The target is the plasmid stabilization protein from Planctomycetota.

Target sequence: MVVAYARHKDLASIPKKDAQHIADAVFALEKGFKGDIKKLTNFSPEYRLRVKDWRILFEVSENKIIVYRILHRKEAYR

Starting minibinder sequence: QSEAQIQADIDFLTIFFETLIRRLLKKNPDRRGEAEAIIKGYLADFKKAVSDRDVDKMNEAMVGLQEALQ

This is the structural model for those sequences.
Amino acid sequence: MVVAYARHKDLASIPKKDAQHIADAVFALEKGFKGDIKKLTNFSPEYRLRVKDWRILFEVSENKIIVYRILHRKEAYR
Amino acid sequence: QSEAQIQADIDFLTIFFETLIRRLLKKNPDRRGEAEAIIKGYLADFKKAVSDRDVDKMNEAMVGLQEALQ
Repeated sequence: MVVAYARHKDLASIPKKDAQHIADAVFALEKGFKGDIKKLTNFSPEYRLRVKDWRILFEVSENKIIVYRILHRKEAYR
Repeated sequence: QSEAQIQADIDFLTIFFETLIRRLLKKNPDRRGEAEAIIKGYLADFKKAVSDRDVDKMNEAMVGLQEALQ
């Protein structure tokens, strides 16, 4: 399972410590969907991983986990 | 895309790439020498992309490293 980052307009400056936690959690997805993951009905990207105050929106396509957005919880209503 | 946004992408993907390297070296300690040689090549590609401020190439190096060591 390969993690790819898709370019999007909403990638904000993220504190280094938080970015490290996010990176570890994202790469851990290769072992299966571990962590606080929710499938978002009728939404694209279809999955949300929660890491502390951050929400990572991603898809799974073939052999790739494609990260589309990384949002602070204040920005990621619901 | 603003210069501030490009810099944020670079900083973020640099942390992701460093994290990936750390995890790959922990995964197969018996293959450390082989893994280090492969990492060196993709790290060079990643660093060149940072110098060129080319976020797409940074991502390509990260994906390529994972594929090489799967």

Every structure here is a computed model of binder and target together, and every outcome is a prediction from those models, not a measurement.

## Mutant 1: A8P

Binder Ala8, in helix 1, only grazes Leu11, Ala12 and Ser13 in a target loop. A8P, when placed in the starting sequence, favorably shifts predicted binding. The proline ring settles against target Leu11, and its extra nonpolar surface probably explains the gain. This mutant becomes the parent sequence, the design on which further substitutions are made.

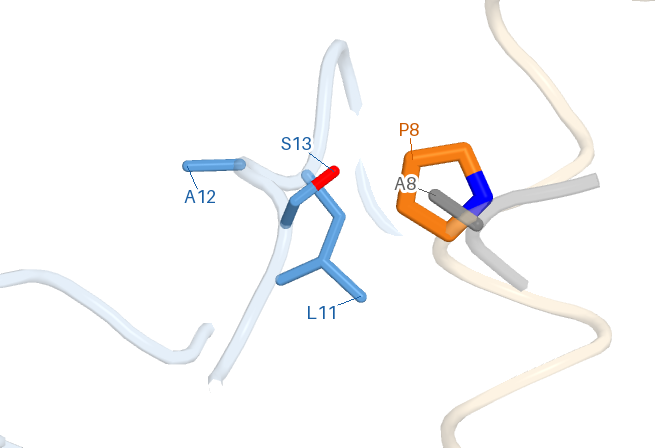
A8P beside target Leu11, Ala12 and Ser13, with the old side chain in gray, the new one in orange and target residues in blue. Only one of the repeated predictions is pictured each time, with dashes for its possible hydrogen bonds; the text goes by what most predictions agree on, which may be fewer bonds.

## Mutant 2: D9W/R23W

In helix 1, binder Asp9 hydrogen-bonds to target Tyr5 and touches Leu11, while binder Arg23 forms a salt bridge with target Asp24 and rests on Phe27. With D9W/R23W in place, the binder is predicted to fall far short of the parent sequence.

Trp9 contacts target His8 and Leu11 but leaves Tyr5. Trp23 hydrogen-bonds to target Asp24 and lies against Phe27, Ala28 and Lys31. The bulky rings may not repay the polar interactions they replace, though the loss cannot be assigned to either alone.

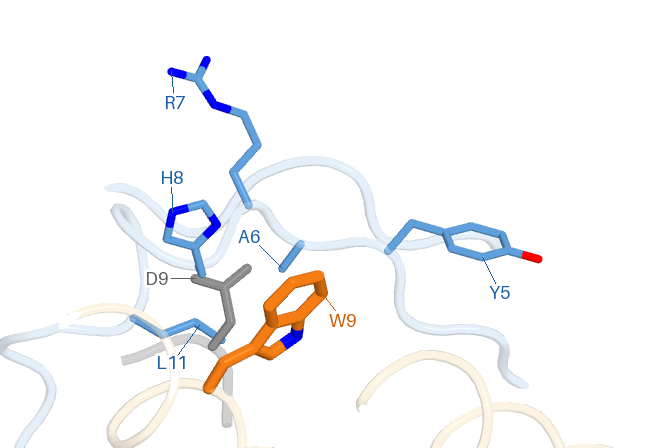
D9W with target Tyr5, Arg7, His8 and Leu11.

## Mutant 3: P8K/F16W

Binder Pro8 rests on target Leu11, and binder Phe16, further along helix 1, meets target Ile22, Ala23, Val26 and Phe27. The prediction for P8K/F16W places it about level with the parent sequence, which is kept.

Lys8 only skims the target loop, while Trp16 gives up target Ile22 and reaches Tyr5 and Val67. Binder Gln5 gains a hydrogen bond to the backbone of target Leu11. Both substitutions could be neutral, or their effects could cancel.

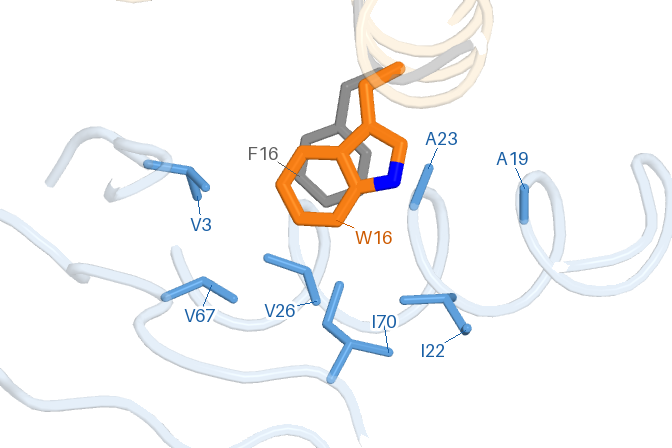
F16W among target Ile22, Ala23, Val26 and Val67.

## Mutant 4: R23Y

Binder Arg23, the partner of target Asp24 and Phe27, now changes alone. R23Y, when placed in the parent sequence, unfavorably shifts predicted binding. Tyr23 keeps neither partner and only brushes target Glu30 and Lys31, while binder Asp9 loses its hydrogen bond to target Tyr5. A rigid ring seems less able than a long, flexible arginine to lie along this target helix.

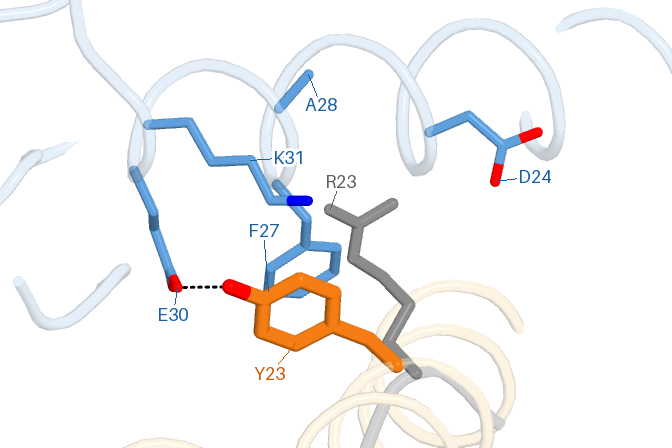
R23Y near target Asp24, Phe27, Glu30 and Lys31.

## Mutant 5: Q5E

Binder Gln5, early in helix 1, makes only glancing contact with target Asp10. With Q5E in place, the binder is expected to roughly match the parent sequence, so Gln5 stays. Glu5 is just within reach of target Arg7 and Lys9 but forms no salt bridge. Opposite charges probably contribute little when they meet so loosely.

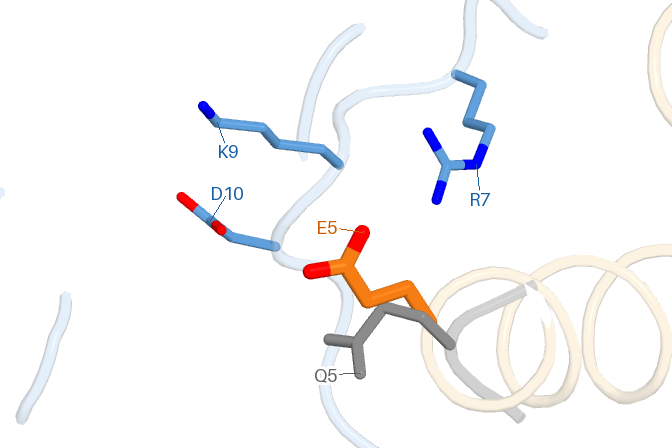
Q5E with target Arg7, Lys9 and Asp10.

## Mutant 6: M62R

Binder Met62, in helix 3, lies against Ala4 on a target strand. Modeling of M62R places it far below the parent sequence.

Arg62 hydrogen-bonds to the backbone of target Val3, but the Ala4 contact goes. Binder Asp9 and Asn59 lose their hydrogen bonds to target Tyr5, and binder Pro8 leaves target Leu11. A charged group at this nonpolar contact appears to unsettle both helices.

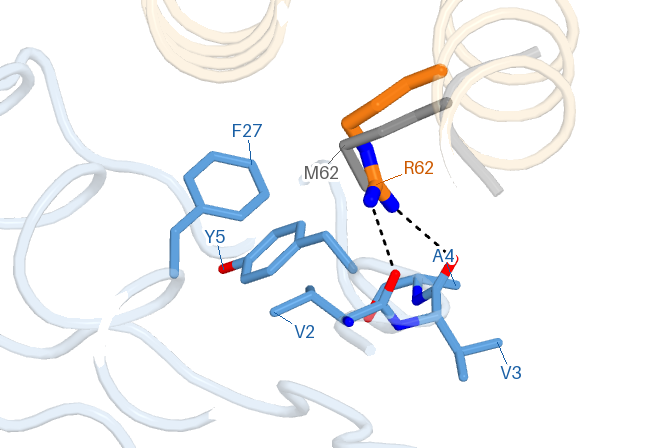
M62R beside target Val3, Ala4 and Tyr5.

## Mutant 7: Q66W

Binder Gln66, in helix 3, touches target Val2 and Val3 and hydrogen-bonds to the Val3 backbone. Placed in the parent sequence, Q66W shifts predicted binding sharply for the worse.

Trp66 contacts target Met1 and Glu30 instead, and helix 1 of the binder loses contacts with target Tyr5 and Ile22. A glutamine amide is well suited to pairing with an exposed strand backbone, and the large indole probably cannot take up the same position.

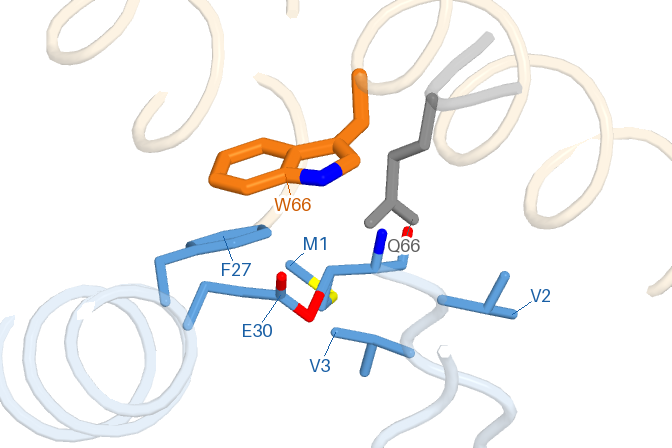
Q66W with target Met1, Val2, Val3 and Glu30.

## Mutant 8: L13A/L20A

In helix 1, binder Leu13 leans on target Tyr5 and binder Leu20 on target Phe27. With L13A/L20A in place, the binder is predicted to underperform the parent sequence.

Ala13 makes no lasting target contact, whereas Ala20 still reaches Phe27. Binder Thr19 and Arg23 also disengage from target Asp24. Less nonpolar cover for the target's aromatic rings is a likely cause, although the share of each substitution is unknown.

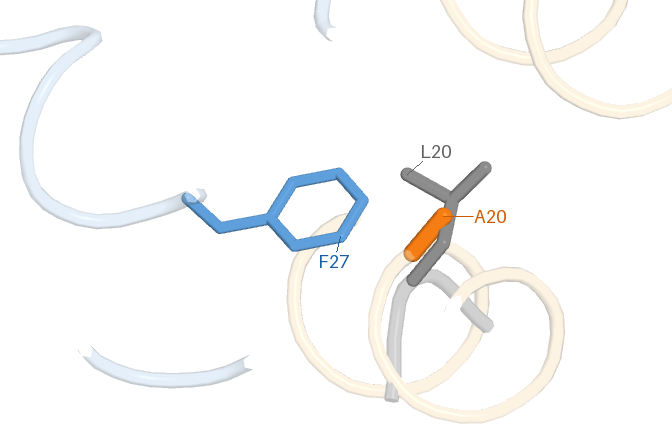
L20A next to target Phe27.

## Mutant 9: N59D

Binder Asn59, in helix 3, sits against target Tyr5 and hydrogen-bonds to its backbone. The computed result for N59D is about level with the parent sequence, and the substitution is not carried forward. Asp59 preserves both interactions and also touches target Ala4. Size and hydrogen bonding seem to matter more here than charge.

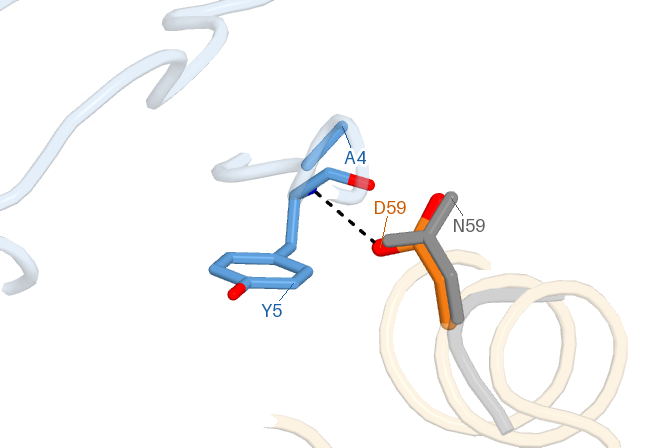
N59D beside target Ala4 and Tyr5.

## Mutant 10: F12I/F16Y

Binder Phe12, in helix 1, nestles among target Tyr5, Ile14, Ala19, Ile22 and Ile70. One turn on, binder Phe16 covers target Ile22, Ala23, Val26 and Phe27. Introducing F12I/F16Y into the parent sequence causes a large unfavorable shift in predicted binding.

Ile12 retains only target Ile14, and Tyr16 now meets target Tyr5, Ala23 and Ile70. Isoleucine may underfill the hydrophobic site, and the tyrosine hydroxyl may be costly to bury, but this mutant cannot separate the two effects.

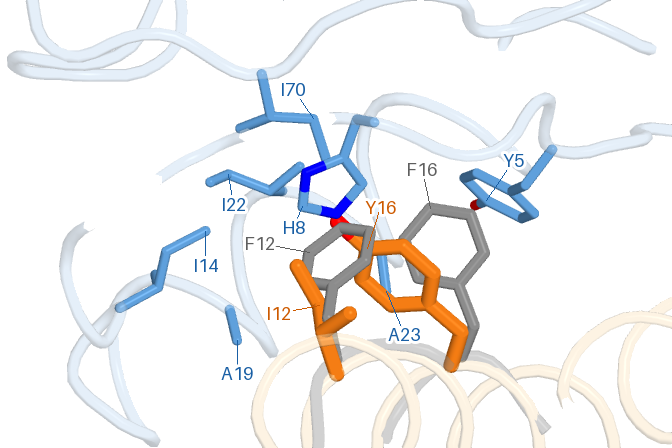
F12I/F16Y among target Tyr5, Ile14, Ile22, Ala23 and Ile70.

## Mutant 11: D9S

Binder Asp9 hydrogen-bonds to target Tyr5 and lies against both it and Leu11. With D9S in place, the binder is expected to bind less well than the parent sequence. Ser9 bonds to the backbone of target His8 instead, while binder Pro8 and Met62 slip off target Leu11 and Ala4, respectively. Serine is polar but perhaps too short to keep the link to Tyr5.

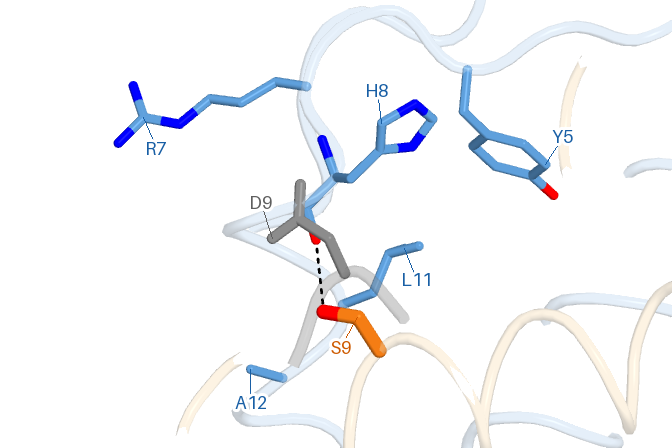
D9S with target Tyr5, His8 and Leu11.

## Mutant 12: Q1F/R23M

Gln1, at the binder's N terminus, has only faint contact with target Arg7 and Asp10, while binder Arg23 engages target Asp24 and Phe27. The prediction for Q1F/R23M places it far below the parent sequence. The model gives no reliable placement of the binder, so contacts cannot explain the result or show which substitution is responsible.

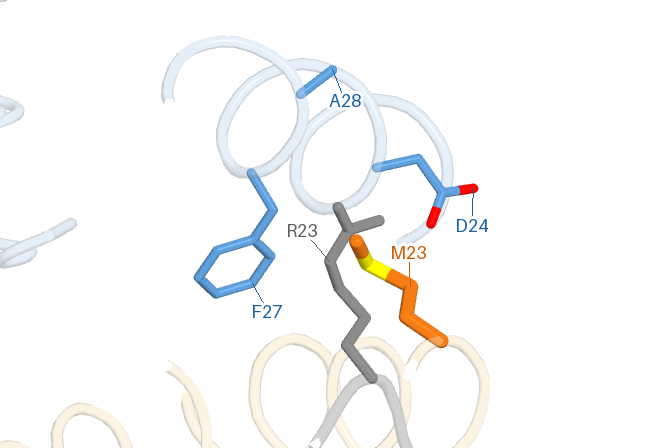
R23M with target Asp24, Phe27 and Ala28.

## Mutant 13: N59Y

Binder Asn59 holds the backbone of target Tyr5 through a hydrogen bond. N59Y, when placed in the parent sequence, unfavorably shifts computed binding. Tyr59 still touches Tyr5 but lacks that bond, and binder Phe12 and Met62 lose target Ile22 and Ala4, respectively. Since aspartate keeps the bond and is tolerated, the missing bond and added bulk are plausible causes.

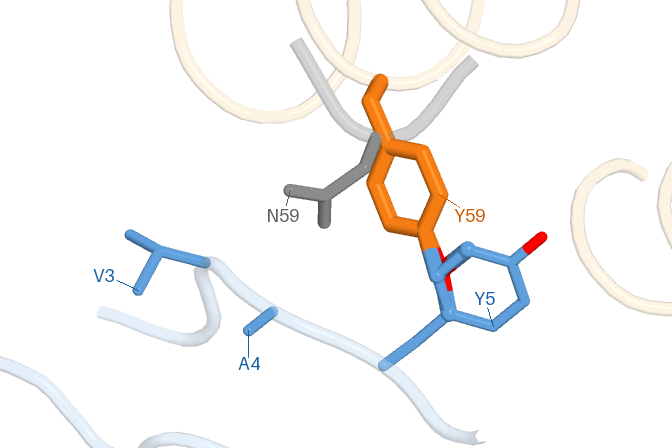
N59Y beside target Val3, Ala4 and Tyr5.

## Mutant 14: N59F

The same binder asparagine, bonded to the target Tyr5 backbone, now becomes phenylalanine. With N59F in place, the binder is predicted to trail the parent sequence by a wide margin.

Again the ring touches Tyr5 without the hydrogen bond. Binder Asp9 also loses its bond to that tyrosine, and binder Leu13 its contact with it. This wider disruption may be why phenylalanine costs more than tyrosine.

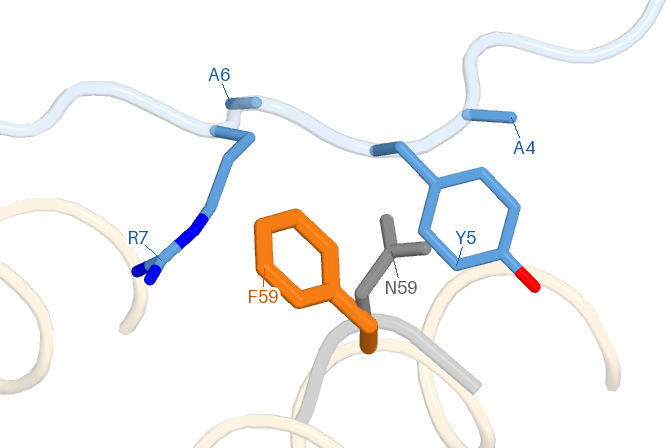
N59F near target Ala4, Tyr5, Ala6 and Arg7.

## Mutant 15: A4K/F16L

Binder Ala4, early in helix 1, has no consistent target contact, while binder Phe16 meets target Ile22, Ala23, Val26 and Phe27. Modeling of A4K/F16L places it above the parent sequence, and both substitutions join A8P in the new parent sequence.

Lys4 likewise has no regular partner, and Leu16 keeps target Ala23 and Phe27. Binder Pro8 gains target Ser13, but binder Phe12 loses target Ile14, and binder Arg23 loses its salt bridge to target Asp24. These contacts do not readily explain the gain. Leucine may fit more easily, or lysine may act through overall charge, but neither is tested alone.

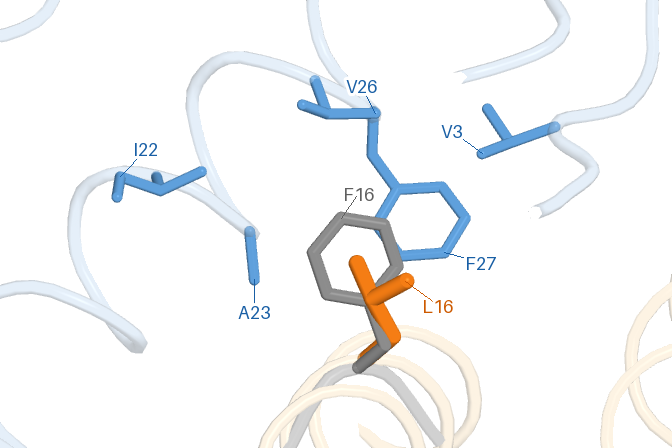
F16L among target Ile22, Ala23, Val26 and Phe27.

## Mutant 16: L13I/Q70L

Binder Leu13 rests on target Tyr5, and Gln70, at the binder's C terminus, lightly brushes target Met1 and Val2. Placed in the new parent sequence, L13I/Q70L shifts predicted binding far downward.

Ile13 contacts target Ala4 in place of Tyr5, Leu70 finds no stable partner, and binder Pro8 loses target Ser13. Isoleucine branches close to the backbone and may be unable to cover Tyr5 as leucine does. That reading agrees with L13A/L20A, though both mutants carry a second substitution.

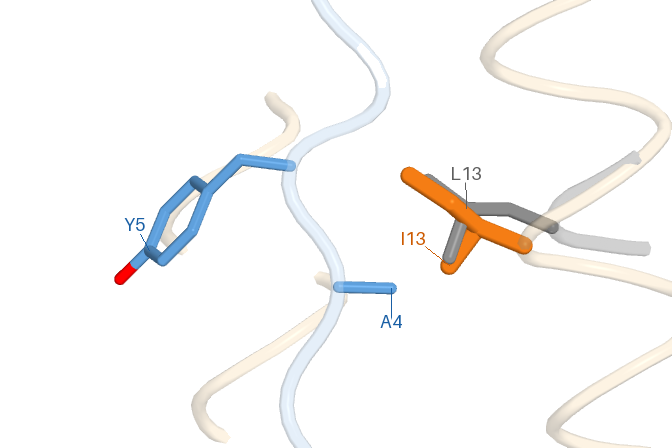
L13I beside target Ala4 and Tyr5.

## Mutant 17: D9Y

In the current parent sequence, binder Asp9 hydrogen-bonds to target Tyr5 and forms a salt bridge with target Arg7. With D9Y in place, the binder is predicted to greatly underperform the parent sequence.

Tyr9 spreads over target Ala4, Tyr5, His8 and Leu11 and bonds to the Ala4 backbone. However, the aspartate's polar interactions vanish, and binder Phe12 and Val55 lose contact with target Tyr5. Together with the serine and tryptophan mutants, this suggests that new contacts are a poor exchange for a well-placed carboxylate.

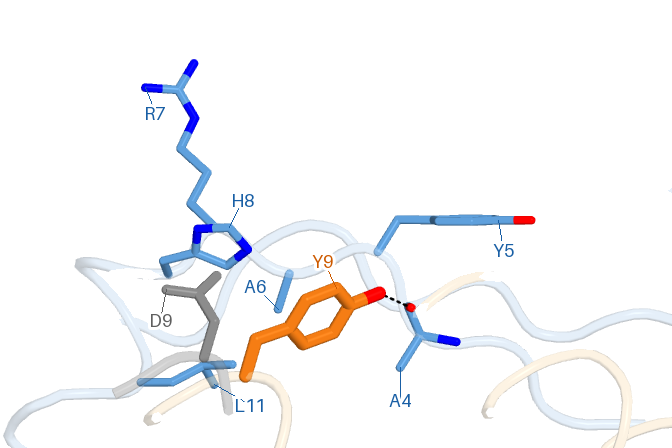
D9Y with target Ala4, Tyr5, Arg7, His8 and Leu11.

## What the predictions favor

The best design overall carries A4K/A8P/F16L. It is predicted to bind better than the starting sequence, with a confidently modeled interface.

Final sequence: QSEKQIQPDIDFLTILFETLIRRLLKKNPDRRGEAEAIIKGYLADFKKAVSDRDVDKMNEAMVGLQEALQ

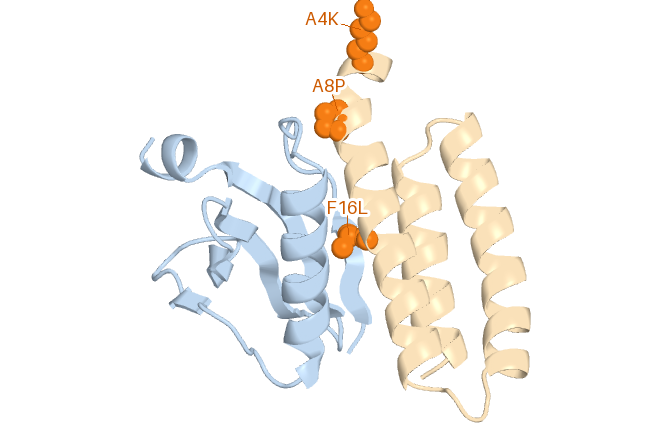
The whole final complex, with the target in pale blue, the binder in pale orange and the side chains changed by A4K/A8P/F16L as orange spheres.

The predictions favor a binder that surrounds target Tyr5 and hydrogen-bonds to its strand. On the binder, that means aspartate at position 9, asparagine or aspartate at 59, and glutamine at 66, with nonpolar support from Met62 and probably Leu13.

They also favor a hydrophobic face on binder helix 1. Pro8 fits the loop around target Leu11, and Phe12 reaches target Tyr5, Ile22 and Ile70. Binder Ile15, Leu16, Thr19 and Leu20 line the target helix running from Lys16 to Phe27. The preferences at binder positions 12, 13, 16 and 20 rest on paired substitutions, and positions 15 and 19 are untested. Arginine remains the favored residue at binder position 23, where it covers target Phe27, although its salt bridge appears dispensable.

The changes to avoid are aromatic rings at binder positions 9, 23, 59 and 66, serine at 9, and arginine at 62. In these models, the target tends to reward side chains that preserve the contacts around its Tyr5 over ones that simply add bulk.